The target is the anti-ECF sigma factor ChrR from Pseudomonas.

Target sequence: MRIDTSDPLAWQQQDSREICPLFSAKNEQVCLLRLRPDDPLFTQGIDSAELLVLSGQIETAGQSFERGSWMRLPPGTYPDIAAGSQGATVYLKTGHLLDMPTEA

Starting minibinder sequence: MSKKNLIIIFMFDLNSGNFYVQRPVPITEGSSGGYSKVVKEIEEAIEMLREDIKRILRIVELLNSKGRKDLAEEFKEIQDIMYETLERLKRLQ

Here is the predicted structure of the unmutated complex.
Amino acid sequence: MRIDTSDPLAWQQQDSREICPLFSAKNEQVCLLRLRPDDPLFTQGIDSAELLVLSGQIETAGQSFERGSWMRLPPGTYPDIAAGSQGATVYLKTGHLLDMPTEA
Amino acid sequence: MSKKNLIIIFMFDLNSGNFYVQRPVPITEGSSGGYSKVVKEIEEAIEMLREDIKRILRIVELLNSKGRKDLAEEFKEIQDIMYETLERLKRLQ
């Protein structure tokens, strides 16, 4: 596994959000992500995702998920998942997950 | 219509300790077949979080080996959150 630690907490501006890349492989991307209040978490479709809320909150489905809340998202589009009124910082893992085998 | 496996969003709210399956209804006793499937998904969440903890530990170890204890401490705080969530998920089993 290759991790670039020469400047591992170098936050990079990406539109209205900040990203701190932690790990990158062919089928897996891991980063820290800072969202401003009300910013959508995903601006395009994803192969899959796992996230852990580190601060602030993530809102979806009429509920608010704060520090320590965890989500797993299958491939799809999720325009309704967004940071709450205080913004959010999350640990985000995305990547291509092979489809689960169909039932026999 | 596609015959894919069901695509389900899984959410764990640390404050309430509830595990949600696409519909934010807490898991309660009395949901037979559905309860069994959700228990398996909680186990998968636990395993995924264990892998995340291992990744952060390796980053902490690497940063310490490079003399970046300041950064290693920041990642230890993230790891603490991961452990807290992991322990609470285990209590749902």

None of these binders has been made or tested, so all structures and outcomes are computed rather than measured.

## Trial 1: position 55

As a variant of the running best, here the starting design, R55→V is predicted to be a much weaker binder. In the binder's first helix, R55 lies against target F23 and V30 and forms a salt bridge with E28. Valine keeps only the F23 contact. The site appears to need a long, positive side chain, despite the like charge of target K93 nearby.

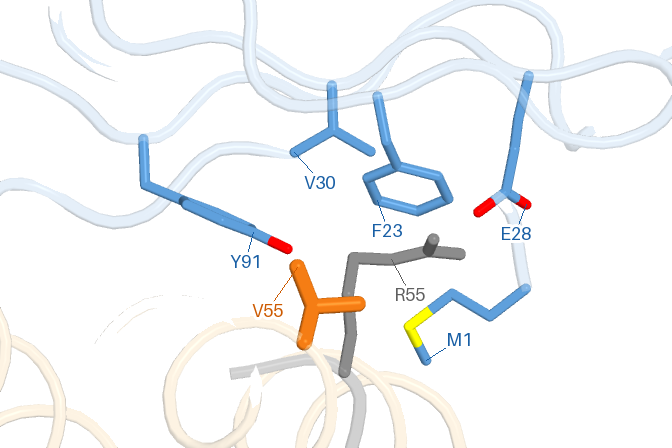
R55→V near target F23, E28 and V30, with the old side chain in gray, the new one in orange and target residues in blue. In every panel, a dashed line is a polar contact in that particular model; the description keeps to bonds found in a majority of the models.

## Trial 2: positions 19 and 24

The binder bearing F19→W + P24→N probably engages the target less tightly than the running best in the prediction. Position 19, in the second strand, and position 24, in a loop, make no consistent target contact before or after. The contacts therefore do not explain the result.

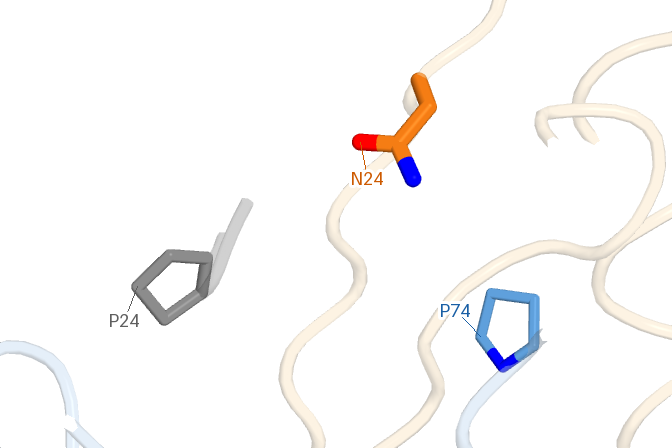
P24→N near target P74, with the old binder overlaid on the new pose.

## Trial 3: positions 20 and 85

Y20→F + T85→I is predicted to destabilize the complex. In the second strand, F20 still rests against target F65 but loses tyrosine's hydrogen bond and packing with Q63. In the second helix, I85 reaches target W70 but gives up threonine's hydrogen bond to the G68 backbone. Binder E77 also replaces E84 as the salt-bridge partner of target R67. Removing either hydroxyl could account for the loss.

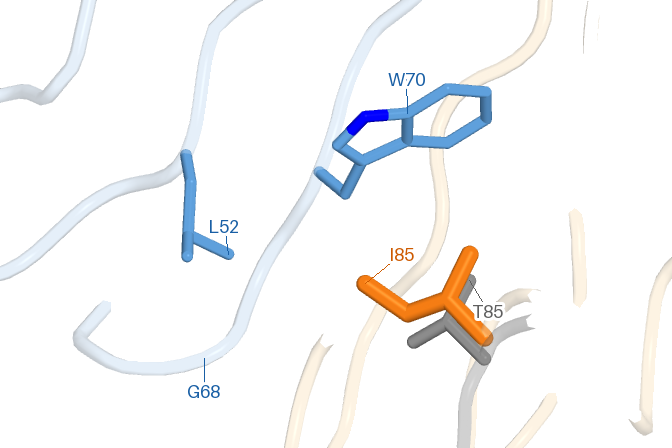
T85→I near target L52, G68 and W70, with the old binder overlaid on the new pose.

## Trial 4: positions 55 and 63

The R55→K + L63→Y variant is probably a weaker predicted binder than the running best. Lysine preserves the salt bridge to target E28 and the F23 contact, but no longer reaches V30. Further along the first helix, Y63 only grazes target P8, where leucine had no lasting contact. Charge alone may not replace arginine, although the tyrosine could also be responsible.

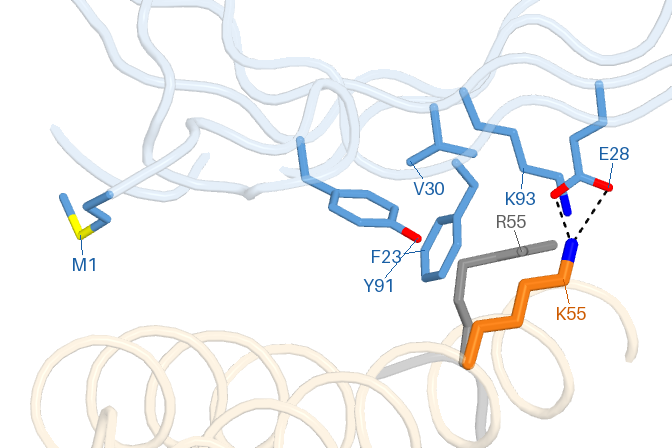
R55→K among target F23, E28, V30 and K93.

## Trial 5: position 3

The binder bearing K3→Y is expected to engage the target less tightly than the running best. K3, in the N-terminal loop, has no stable target contact, and tyrosine merely brushes target P75 and G76. Elsewhere, binder E84 loses its salt bridge to target R67. The local contacts offer no clear cause.

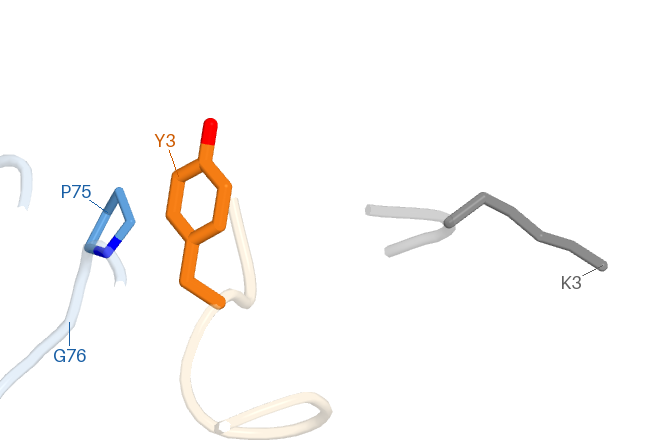
K3→Y near target P75 and G76, with the old binder overlaid on the new pose.

## Trial 6: positions 62 and 78

L62→A + I78→E greatly destabilizes the modelled complex, and the binder cannot be placed reliably. Previously, L62 in the first helix touched target T5, and I78 in the second sat against target L32 and L54. Putting a carboxylate between leucines is a plausible cause, but shortening L62 may contribute.

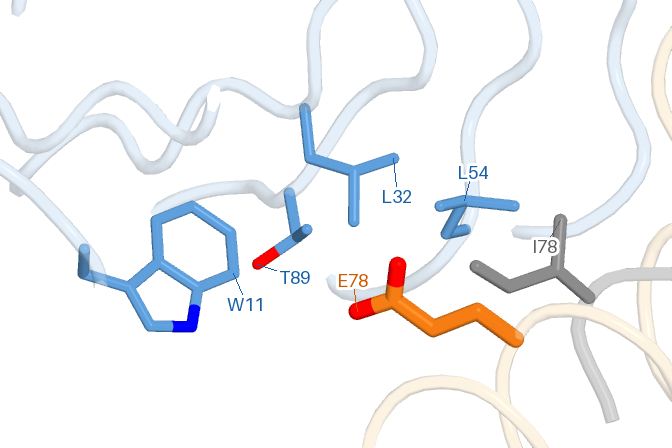
I78→E with target W11, L32, L54 and T89.

## Trial 7: position 82

As a variant of the running best, M82→F is a weaker predicted binder. Like methionine, phenylalanine contacts target L52 and Y91 from the second helix. However, binder F12, D13 and Y20 lose contacts with target S69, F65 and Q63, respectively. The rigid ring may fit less well than flexible methionine and disturb the binder's seating.

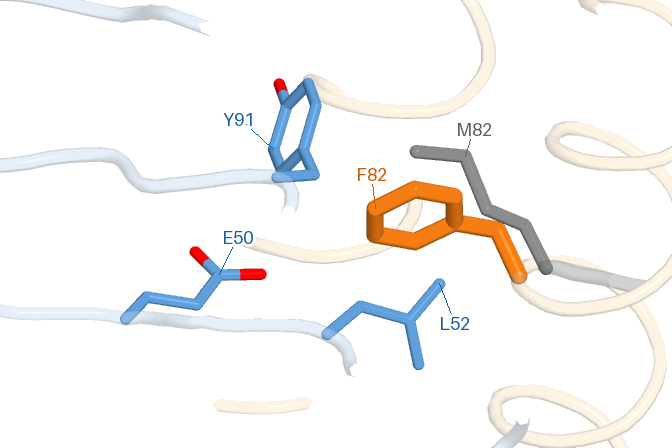
M82→F beside target E50, L52 and Y91.

## Trial 8: positions 12 and 55

The binder bearing F12→N + R55→A is predicted to engage the target far less tightly than the running best. In the first strand, F12 makes backbone hydrogen bonds with target S69 and W70, whereas N12 only skims E66. A55 retains none of arginine's contacts. The pose shifts, and binder F10 loses its backbone pairing with target R72. Both strand and helix seem to lose anchorage, and their shares cannot be separated.

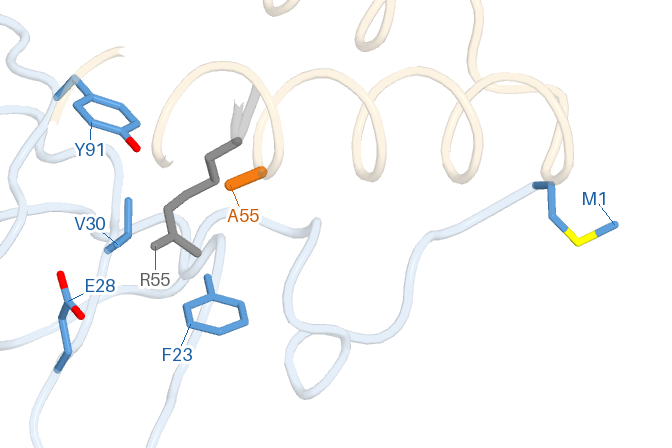
R55→A near target F23, E28, V30 and Y91.

## Trial 9: position 82

M82→P is predicted to destabilize the complex severely. Proline keeps the contact with target L52 but falls short of Y91. It also lacks the backbone NH needed within a helix and may distort this one. Together with the phenylalanine result, this suggests that the position suits a long, flexible, helix-compatible side chain.

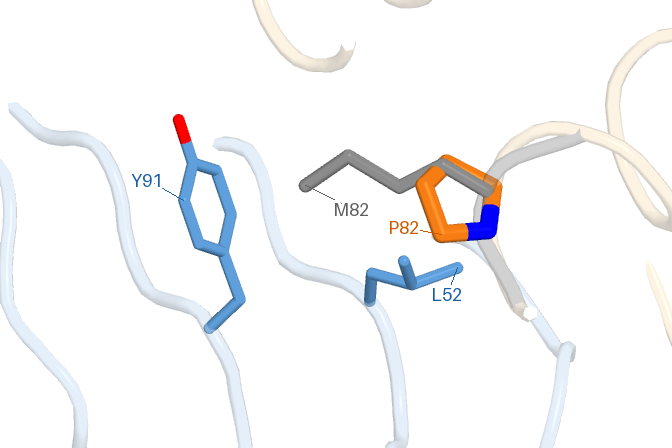
M82→P beside target L52 and Y91.

## Trial 10: positions 75 and 85

The F75→I + T85→S variant is a much weaker predicted binder than the running best. Both changes lie in the second helix. F75 rests against target L9 and L22, while isoleucine makes only glancing contact with L22 and L32. S85 preserves the hydrogen bond to the target G68 backbone. Lost aromatic packing is the likelier cause, though threonine's methyl group may also matter.

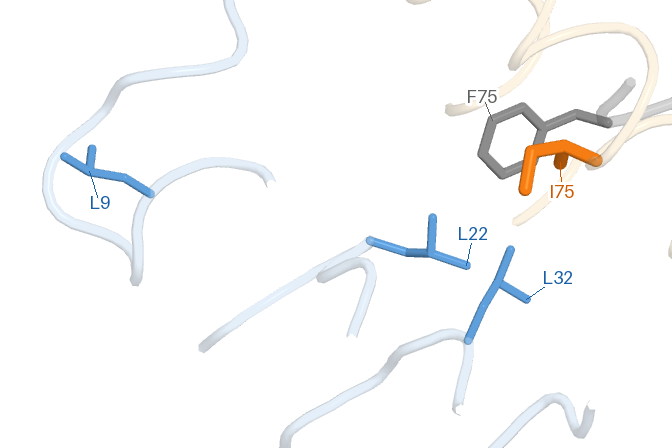
F75→I among target L9, L22 and L32.

## Trial 11: position 8

The binder bearing I8→Y is predicted to engage the target more tightly than the running best. Both side chains, in the loop before the first strand, only lightly touch target R72 and P74. Elsewhere, binder F12 gains packing against target W70, and binder K66 reaches target T5. The benefit may be indirect, since the local contacts do not explain it. This variant becomes the running best.

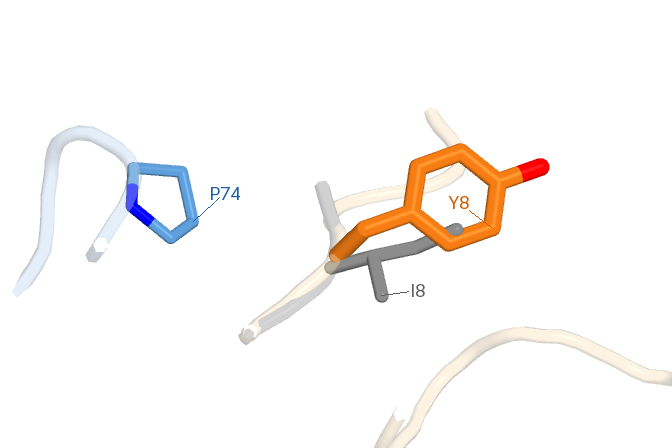
I8→Y near target P74.

## Trial 12: positions 12 and 14

F12→I + L14→T strongly destabilizes the computed complex. I12 keeps its backbone pairing and packing with target W70 but loses the hydrogen bond to S69. In the following loop, L14 lies against target G68 and bonds through its backbone to S69, whereas threonine scarcely reaches either. The two β-branched replacements may fit this end of the strand poorly.

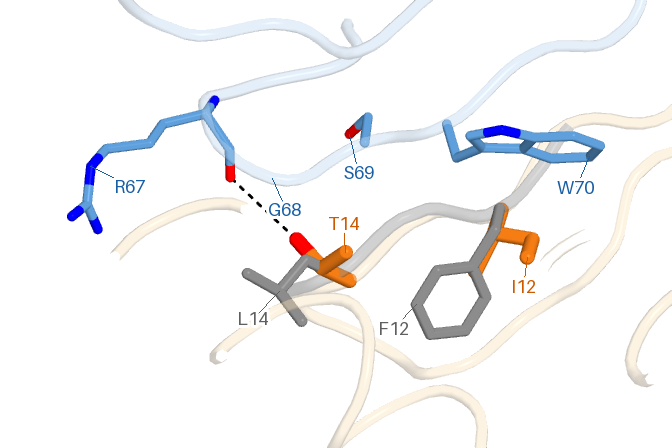
F12→I + L14→T along target R67, G68, S69 and W70.

## Trial 13: positions 8 and 10

As a variant of the running best, Y8→V + F10→E is a weaker predicted binder. V8 loses tyrosine's light contact with target R72 and P74. In the first strand, F10 pairs its backbone with target R72 and packs against it. Glutamate makes no lasting contact, despite its complementary charge, and the pose shifts. Either aromatic residue may help hold the strand in place.

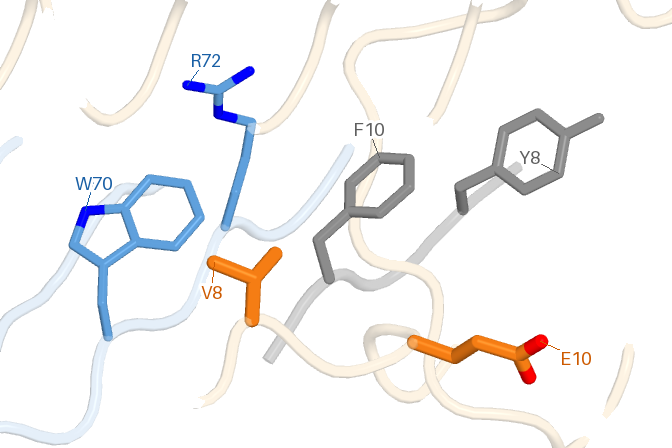
Y8→V + F10→E near target W70 and R72.

## Trial 14: positions 7 and 11

The binder bearing I7→D + M11→I is expected to engage the target more tightly than the running best. In the loop, D7 grazes target P74 as isoleucine did. In the first strand, I11 keeps methionine's contacts with target F65 and M71. Isoleucine's preference for strands could help, as could a polar residue in the loop, but the contacts explain little. Binder F12 loses its hydrogen bond to target S69, so that bond appears dispensable. Both changes join Y8 in the running best.

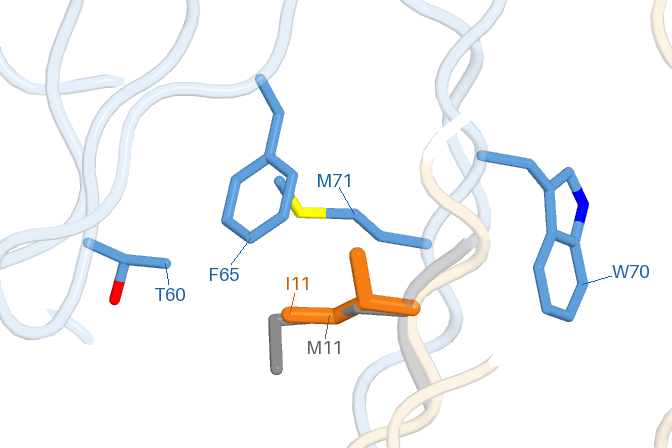
M11→I near target T60, F65, W70 and M71.

## Trial 15: position 56

I56→V leaves the predicted stability of the complex about the same. In the first helix, the shorter valine retains only a slight contact with target Y91, while binder F75 gains one with target L9. Close packing here seems not to be essential. The running best keeps isoleucine.

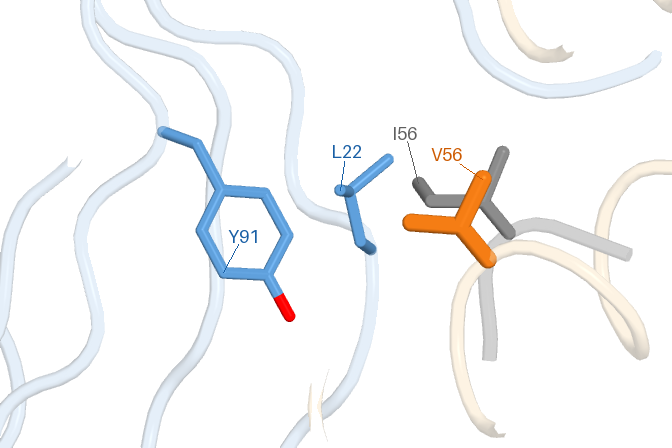
I56→V near target L22 and Y91.

## Trial 16: positions 9 and 71

The I9→V + L71→K variant is predicted to bind about as effectively as the running best. In the first strand, V9 keeps target L73 but loses Y78. In the second helix, L71 only brushes target D7 and P8, whereas lysine lies against target L9 and hydrogen-bonds to the P8 and L9 backbone. The gain and loss may cancel, or both may be minor. Neither change is carried forward.

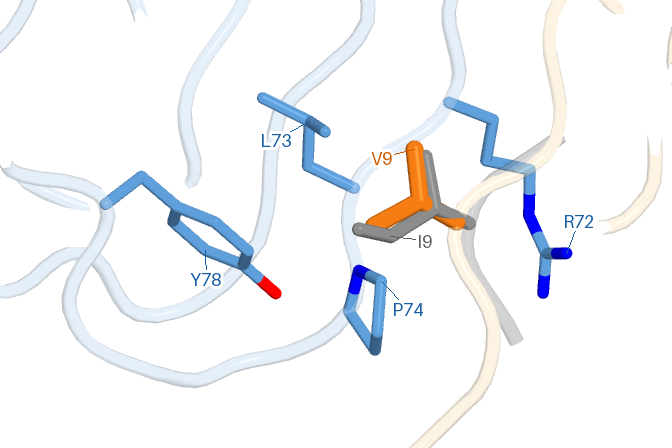
I9→V near target R72, L73, P74 and Y78.

## Trial 17: positions 15 and 81

The binder bearing N15→K + I81→D engages the target far less tightly than the running best in the prediction. K15 loses the hydrogen bond that the loop asparagine made to target E66. In the second helix, D81 forms a salt bridge with target R67 but abandons isoleucine's packing against L52 and L54. Binder E84 and E41 lose their salt bridges to target R67 and R72. The new charge pair apparently cannot offset these losses.

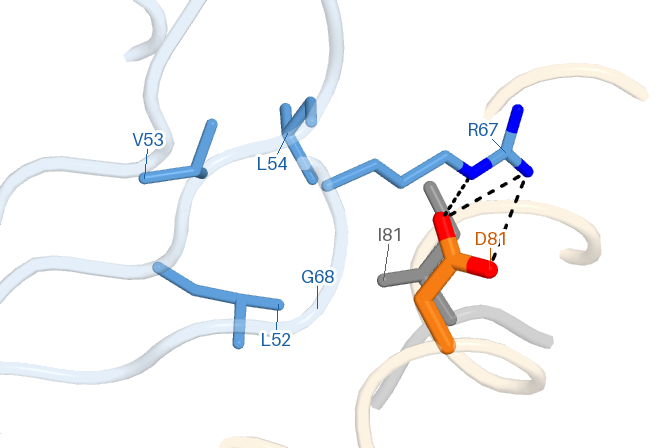
I81→D near target L52, L54, R67 and G68.

## The final design

The overall best comes from trial 14. It carries I7→D + I8→Y + M11→I and is predicted to bind far better than the starting design, with a confidently modelled interface.

Final sequence: MSKKNLDYIFIFDLNSGNFYVQRPVPITEGSSGGYSKVVKEIEEAIEMLREDIKRILRIVELLNSKGRKDLAEEFKEIQDIMYETLERLKRLQ

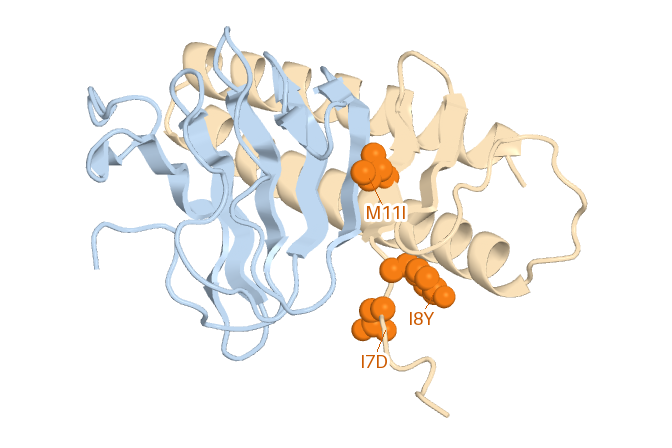
The whole final complex, with the target in pale blue, the binder in pale orange and the side chains that differ from the start as orange spheres.

## What the target wants from a binder

The predictions favor a binder strand whose backbone pairs with target W70 and R72, with phenylalanines at binder positions 10 and 12 and hydrophobic residues at 9 and 11 facing target L73, F65 and M71. They favor tyrosine at 8, and aspartate at 7 together with isoleucine at 11. The better designs also retain binder L14 against target G68, and N15 and T85 hydrogen-bonded to target E66 and G68.

On the helices, the predictions favor arginine at 55, reaching target E28, F23 and V30, and flexible methionine at 82, against target L52 and Y91. Binder F75, I78 and I81 cover the target's leucines 22, 32, 52 and 54, while binder E41, E44, D52 and E84 pair with target R72, K93 and R67. Position 56 tolerates valine.

The clearest things to avoid are a short side chain at 55 and proline or phenylalanine at 82. Acidic residues at 10, 78 or 81 and smaller residues at 12, 14 or 75 also look unfavorable, although each was tried only alongside another change.